The target is a spore germination GerAC-like C-terminal domain-containing protein from Bacillus taeanensis, possibly just one domain of it.

Target sequence: MVKMLKFAGVAAFKDDKLAGFLNEKETQGLNWVIGDVKRRVLTMNSMLKDDKLISIEVIRANTQIEPRLEGDNLSFIIHVEEEGALVDQQSVNHLKAKSKKIVDYLRKVEEKNEELIEEEIKLAMAKVQGDIQADILGFGQALQKKSPEKWNEVKEKWEELFPNIDYEVKVTAKIIKTNLKKGTYQSKD

The binder is a nanobody, starting from this sequence: QVQLVESGGGLVQAGGSLRLSCAASGYTSSIYAMGWFRQAPGKEREGVAAMTIKTGKTLYADSVKGRFTISRDKGKNTVYLQMDSLKPEDTATYYCAALRTKRPGGAFDHWGQGTQVTVSS

Modelled complex:
């Protein structure tokens, strides 16, 4: 029986070339950038009890790669919007229902989740730009879509330019469902 | 469906050699790449070697370069991993993997059951 394995240890390809192996964290970051996040659970330390863990199950993630053209300067913004469910069986059972403390706690969890997602993306970008040096992320496609004129200008040297292209990461993570015993919080809007 | 069957694992003394085989069957006409991954107890699964089936381009992990060679049978979807100068650190379960569909990132989507390689000191 083939055992279902977590996503880890993949090889990156560009056309008919092998570009390199990615480790588990680099693969997770790649999946954020290309918008292919499925059945992902993120784990972090609880901010209420030391040595306890909480988990966020990704319900939905959406990624947009935005080219930025400022004069002759080309850069990219990677936008990630994540919605998740807090699954905390270890540390939040004692929170008072519907308190300001619950709201503040969830906001801090969201902020930490944003940081973790950004960290994974940056690891993937460092691997892809530094070691692989091939645009397996779709930056070229995003540029072609936004500005066919600029793409025509750079397309013949794109793989030479891509390793040094500047980028920013902007992550918004929201907890839209919890399983807290009282005062279930949903961060809609 | 694609089925992958590994063979050739076993126990060998350090400095020795083993040859792993992976036979692919089923809908094999669209296999783009095949490769070998390994996992030791308590460690993350890591890539060892991979090759593209049509063009024969190869990739090796730094830890095995010069010691391991991936190859394939002409006209068949069978790949081999020749492992020479084996070290105790090479002890792991070795998995064959195949990629049938090109994807960004090149994630292998078909996996074998694994074969154990144990290198004694």

The site on the target includes two strands, G9 to F13 and K17 to F21, the intervening loop residues D15 and D16, helical residues such as L30, and I136 from another loop. Numbering is sequential along each chain, with no antibody scheme applied. Every structure here, and every gain, loss or lack of change, is computed rather than measured. Each round modifies the current lead, the best design so far, and is compared with it.

Q: What does L99V/F108L do in the binder's CDR3 loop?

A: It is predicted to impair binding. Both hydrophobic side chains shrink, but neither this variant nor the starting design can be placed reliably on the target, so contacts offer no explanation.

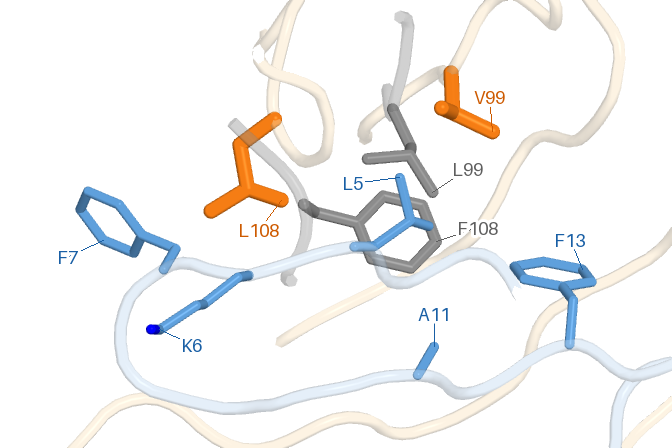
L99V/F108L is shown near target F7, A11 and F13, with old side chains gray, new ones orange and target residues blue. Here and below, any dashes link polar atoms that lie close in one sampled model; the discussion ignores those that don't recur across predictions.

Q: How does T58Y/L59R in CDR2 fare?

A: This pair is predicted to impair binding. It adds an aromatic ring and trades a hydrophobic side chain for a positive one. The binding orientation stays uncertain, and neither substitution can be singled out.

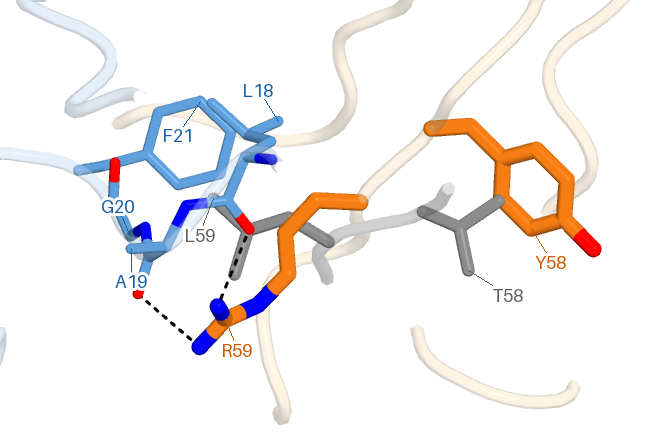
T58Y/L59R is shown with target L18, A19, G20 and F21.

Q: What about T55Y/R103S, spanning CDR2 and CDR3?

A: The prediction is impaired binding. CDR2 gains bulk and CDR3 loses a positive charge, but there is no dependable model of the complex to show which matters.

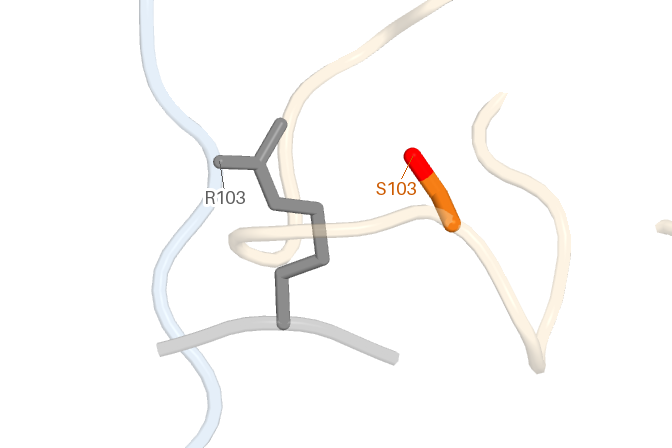
R103S is shown with the old binder laid onto the new pose and no target residue near enough to draw.

Q: What happens with L59Q?

A: It is predicted to impair binding. Both polar replacements tried at this CDR2 position have now appeared in poorer designs, which hints at a preference for a hydrophobic side chain, although the interface remains unresolved.

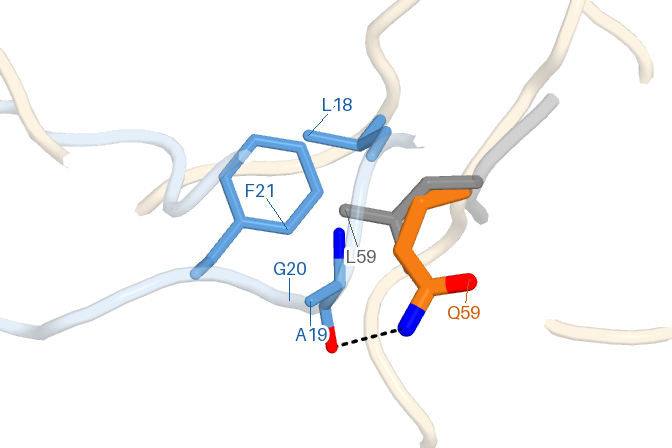
L59Q is shown beside target L18 through F21.

Q: What is the effect of Y32K in CDR1?

A: Predicted binding is about unchanged. Exchanging an aromatic ring for a flexible, positive side chain leaves the placement uncertain, and the starting design remains the current lead.

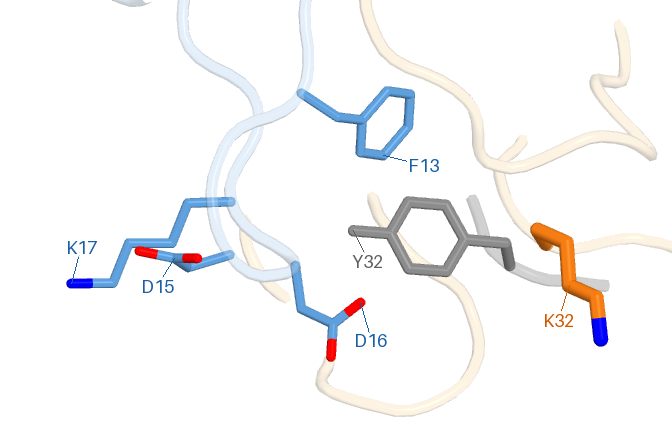
Y32K is shown with target F13, D15, D16 and K17.

Q: How does A50G/T52Y in CDR2 compare?

A: It is predicted to impair binding. Position 50 loses its methyl group while position 52 gains a large ring. Without a trustworthy pose, the cause is unknown.

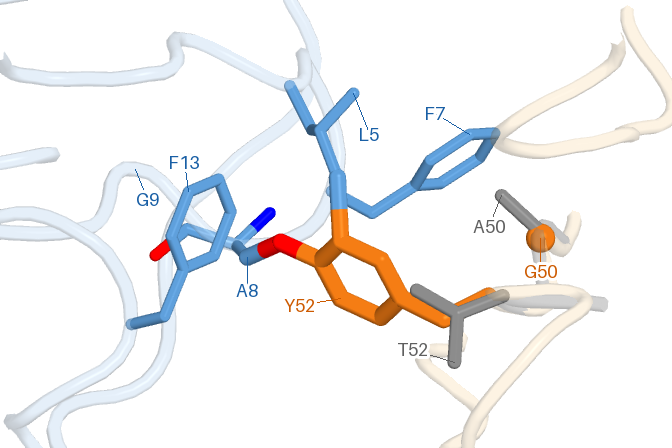
A50G/T52Y is shown near target F7, A8, G9 and F13, with the old binder laid onto the new pose.

Q: What does K57H do in CDR2?

A: It is predicted to improve binding greatly, and the variant becomes the current lead. The nanobody now has a credible pose, with its H57 resting against target K17. Lysine is positive while histidine is mostly neutral, so the substitution plausibly removes repulsion from that target lysine while keeping a side chain that can lie against it.

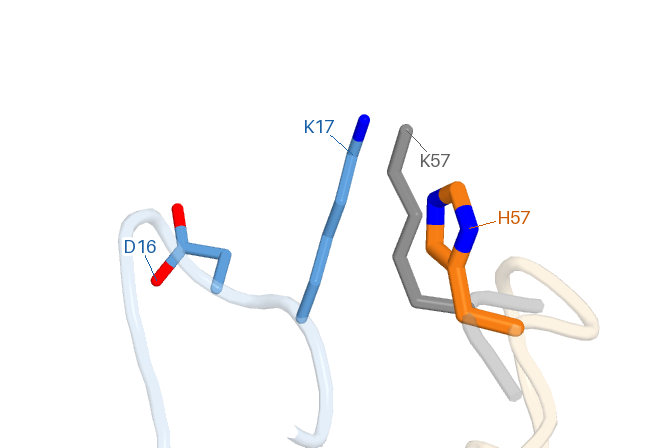
K57H is shown beside target D16 and K17.

Q: What follows from G105I/A107F in CDR3?

A: The pair is predicted to improve binding and joins H57 in the current lead. Binder G105 only grazes target V10, A11, A12 and I136, whereas I105 nestles against target L30 and I136. Likewise, binder A107 just brushes target G9 and V10, whereas F107 presses on V10. Binder F108 also gains contact with target G9. The larger side chains probably bury more of this hydrophobic patch, though their separate contributions are unknown.

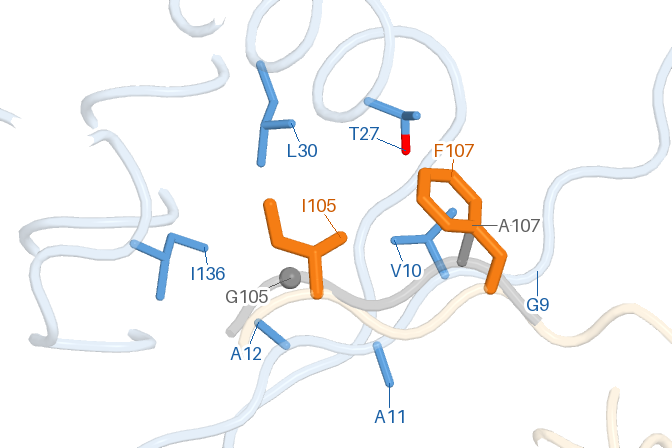
G105I/A107F is shown with target G9, V10, L30 and I136.

Q: What comes of H57R/G106L, in CDR2 and CDR3?

A: This combination is predicted to impair binding severely. Binder R57 still touches target K17 but brings a like charge close to it. Binder L106 keeps the glycine's backbone hydrogen bond to target A11 and reaches target F13. Despite some new packing elsewhere, binder P104 loses its backbone bond to target F13 and its contact with target I136, and binder F108 no longer packs against target G9. Both repulsion and a disturbed CDR3 may contribute.

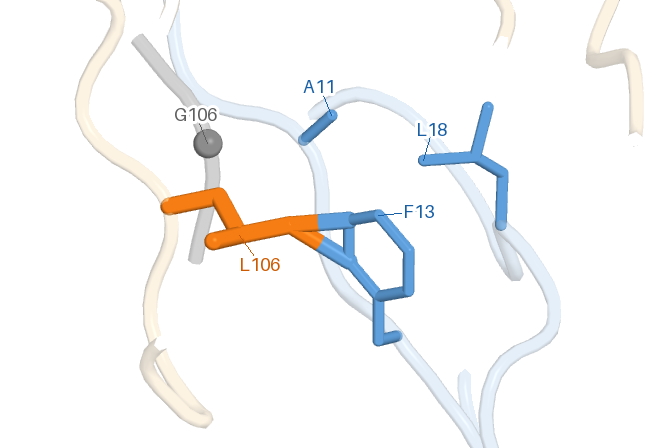
G106L is shown with target A11, F13 and L18.

Q: And G106L alone?

A: It is predicted to impair binding sharply. The backbone bond to target A11 persists, the leucine meets target F13, and binder F37 gains contact with target A8. Added contacts do not explain the decline. One possibility is crowding, since binder L99 already lies against the same F13 ring.

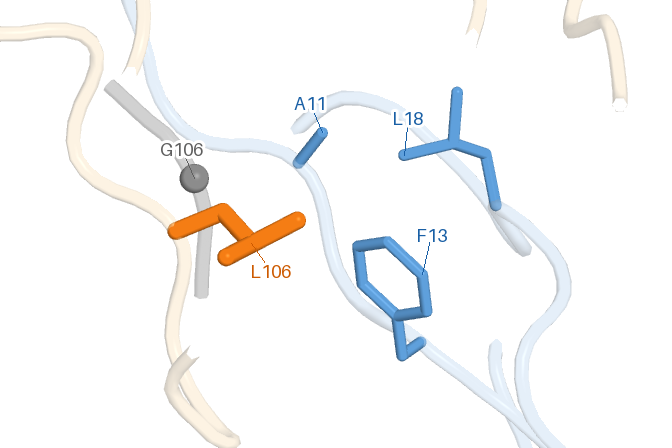
G106L is shown beside target A11, F13 and L18.

Q: How does A50V/G106L fare?

A: Binding is predicted to be greatly impaired. Binder V50 keeps alanine's contact with target F21 and adds target L18, while binder L106 lies against target A11 and F13. Binder L99 loses its contact with F13, which fits the idea that the two leucines compete for space.

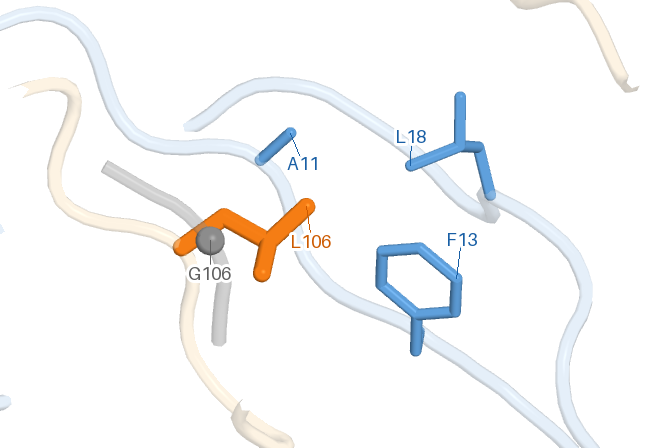
G106L is shown among target A11, F13 and L18.

Q: What does H57R do by itself?

A: It is predicted to impair binding strongly. Arginine touches target K17 as histidine does, but places positive charge beside positive charge. Together with K57H, this suggests that position 57 is better left neutral when it sits against that lysine.

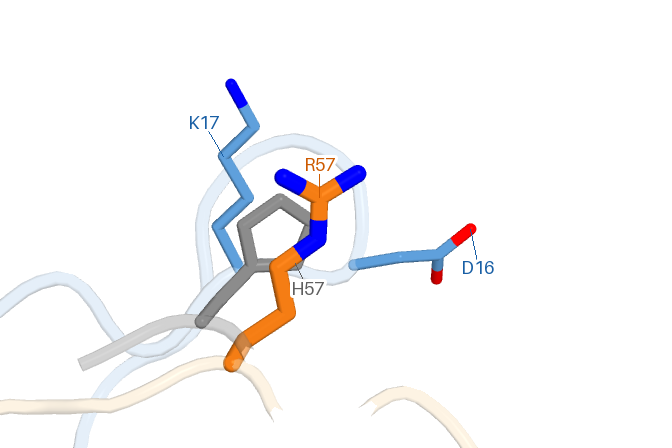
H57R is shown with target D16 and K17.

Q: What about Y32T/A50P, in CDR1 and CDR2?

A: This pair is predicted to impair binding greatly. Binder Y32 leans on target F13, but the smaller threonine makes no lasting contact. Binder P50 keeps target F21 and adds L18, yet proline may strain the backbone. New contacts appear elsewhere, while the binder's framework residues F37 and W111 lose target F21 and G9, respectively, suggesting a shifted fit. The current lead remains K57H/G105I/A107F.

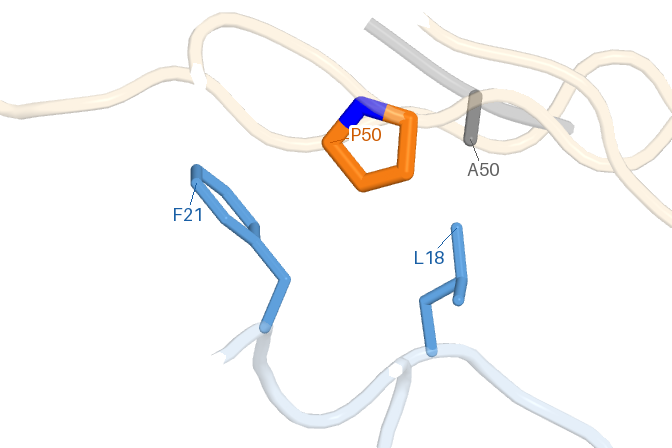
A50P is shown beside target L18 and F21.

Q: What happens with L99A/G106L in CDR3?

A: It is predicted to improve binding, and both substitutions enter the current lead. Binder A99 gives up leucine's contact with target F13, while binder L106 fits against target A11, F13 and L18 and retains its backbone bond. Binder T52 and R103 also gain contact with F13, and binder H57 leaves target K17 to hydrogen bond with the backbone of target D16.

Because G106L alone is strongly unfavorable in the same background, shrinking position 99 probably makes room for the new leucine. L99A is not tested alone, so the lesson concerns the pair: whether added bulk helps can depend on its neighbors.

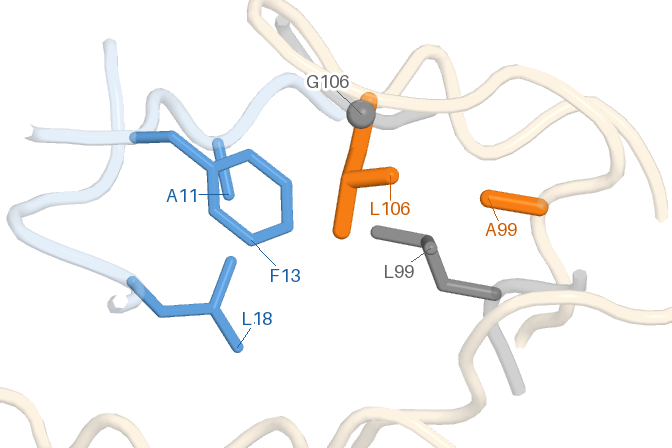
L99A/G106L is shown with target A11, F13 and L18.

Q: How does L106Y/F107I compare?

A: It is predicted to impair binding severely. Binder Y106 keeps the backbone bond and touches target F13 and L18, but no longer packs against target A11. Binder F107 covers target V10 and L30, whereas I107 only skims target G9 and V10. Binder Y32 and R103 also lose contact with target F13 and D16, respectively. Tyrosine may be too bulky, isoleucine too short, or both.

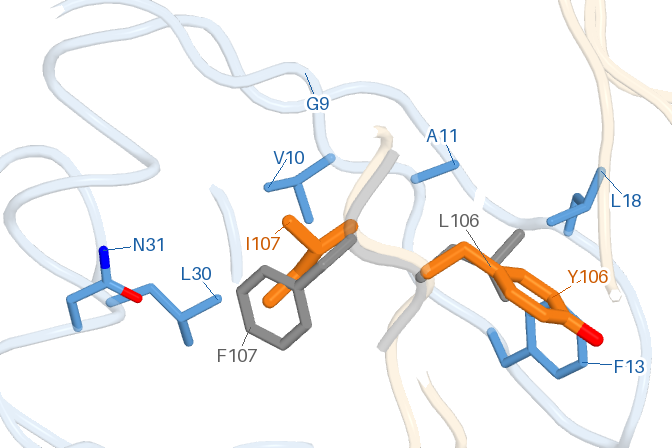
L106Y/F107I is shown with target V10, A11, F13, L18 and L30.

Q: What is the effect of H57R/D109E?

A: Predicted binding stays about level, so the current lead is kept. Neither acidic residue at CDR3 position 109 makes a stable target contact. Binder R57 preserves histidine's hydrogen bond to the target D16 backbone, though binder T52 loses target L18. Arginine is probably tolerated here because position 57 no longer lies against target K17.

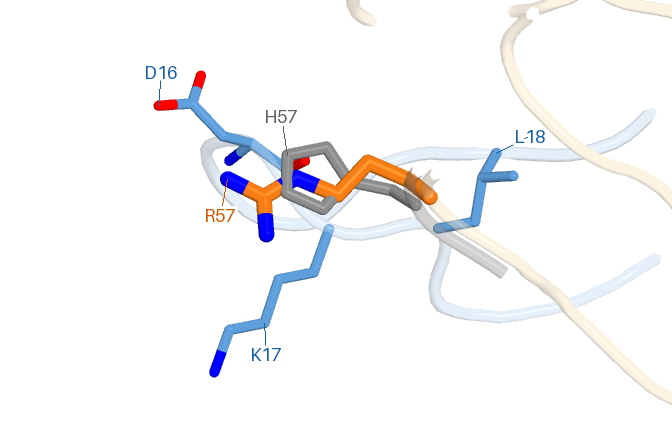
H57R is shown near target D16, K17 and L18.

Q: What does R103S/I105V do in CDR3?

A: It is predicted to impair binding. Binder R103 lies along target F13 and D16 and hydrogen bonds to the target D15 backbone, while serine scarcely reaches F13. Binder V105 retains isoleucine's contacts with target L30 and I136. Losing arginine's reach seems the likelier cause, though this round does not isolate it.

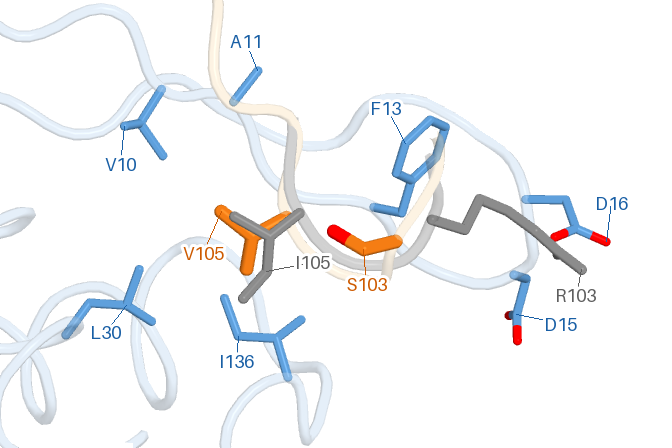
R103S/I105V is shown with target F13, D15, D16, L30 and I136.

Q: How does R103N/L106P fare?

A: The prediction is greatly impaired binding. Binder N103 keeps none of arginine's steady contacts. Binder P106 still touches target F13, but proline has no backbone amide hydrogen, and the bond to target A11 disappears. Hydrogen bonds from binder P104 to target F13 and from binder H57 to target D16 also go, suggesting that the disruption spreads beyond the substituted positions.

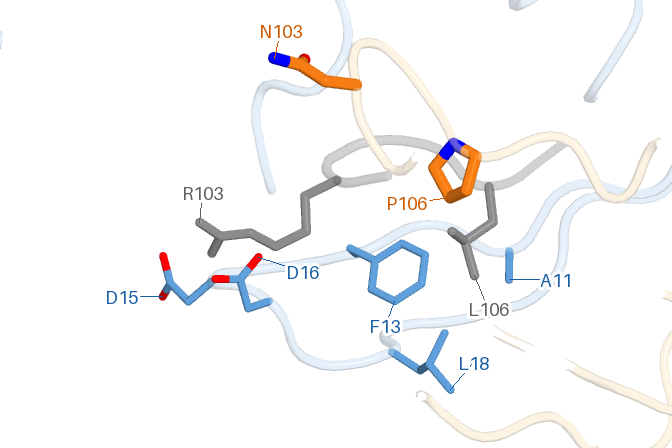
R103N/L106P is shown with target A11, F13, D15, D16 and L18.

The best design overall comes from round 14 and carries K57H/L99A/G105I/G106L/A107F. It has a confidently modelled interface and is predicted to bind far better than the start.

Its sequence is: QVQLVESGGGLVQAGGSLRLSCAASGYTSSIYAMGWFRQAPGKEREGVAAMTIKTGHTLYADSVKGRFTISRDKGKNTVYLQMDSLKPEDTATYYCAAARTKRPILFFDHWGQGTQVTVSS

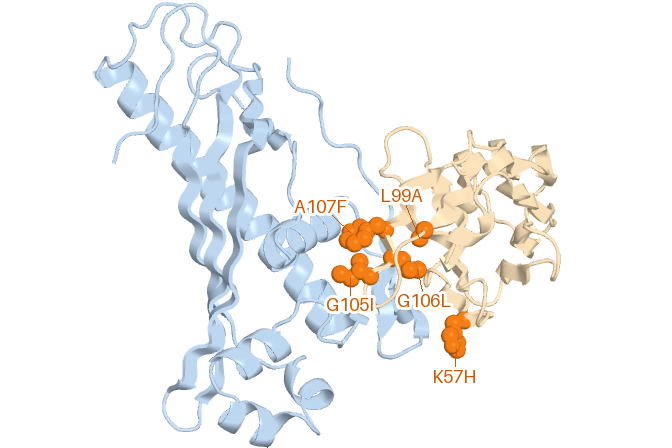
The whole final complex is shown with the target pale blue, the binder pale orange and side chains that differ from the start as orange spheres.

The predictions favor a CDR3 that runs along the target strand, with binder P104, L106 and F108 forming backbone hydrogen bonds to target F13, A11 and G9, respectively. They favor sizable hydrophobic side chains at binder positions 105 and 107 over target V10, L30 and I136, leucine at 106 paired with a small residue at 99, and a long arginine at 103 reaching the target's D15 and D16 loop. Histidine suits binder position 57. Around this core, binder Y32 and T52 meet target F13, binder F37, A50 and L59 meet target F21, and binder W111 covers target G9.

The predictions argue against a positive charge pressed against target K17, and against leucines at both binder positions 99 and 106. Less certainly, since these substitutions come in pairs, they disfavor proline at 50 or 106, tyrosine at 106, shortening R103, and removing the aromatic rings at 32 or 107 once the interface has formed.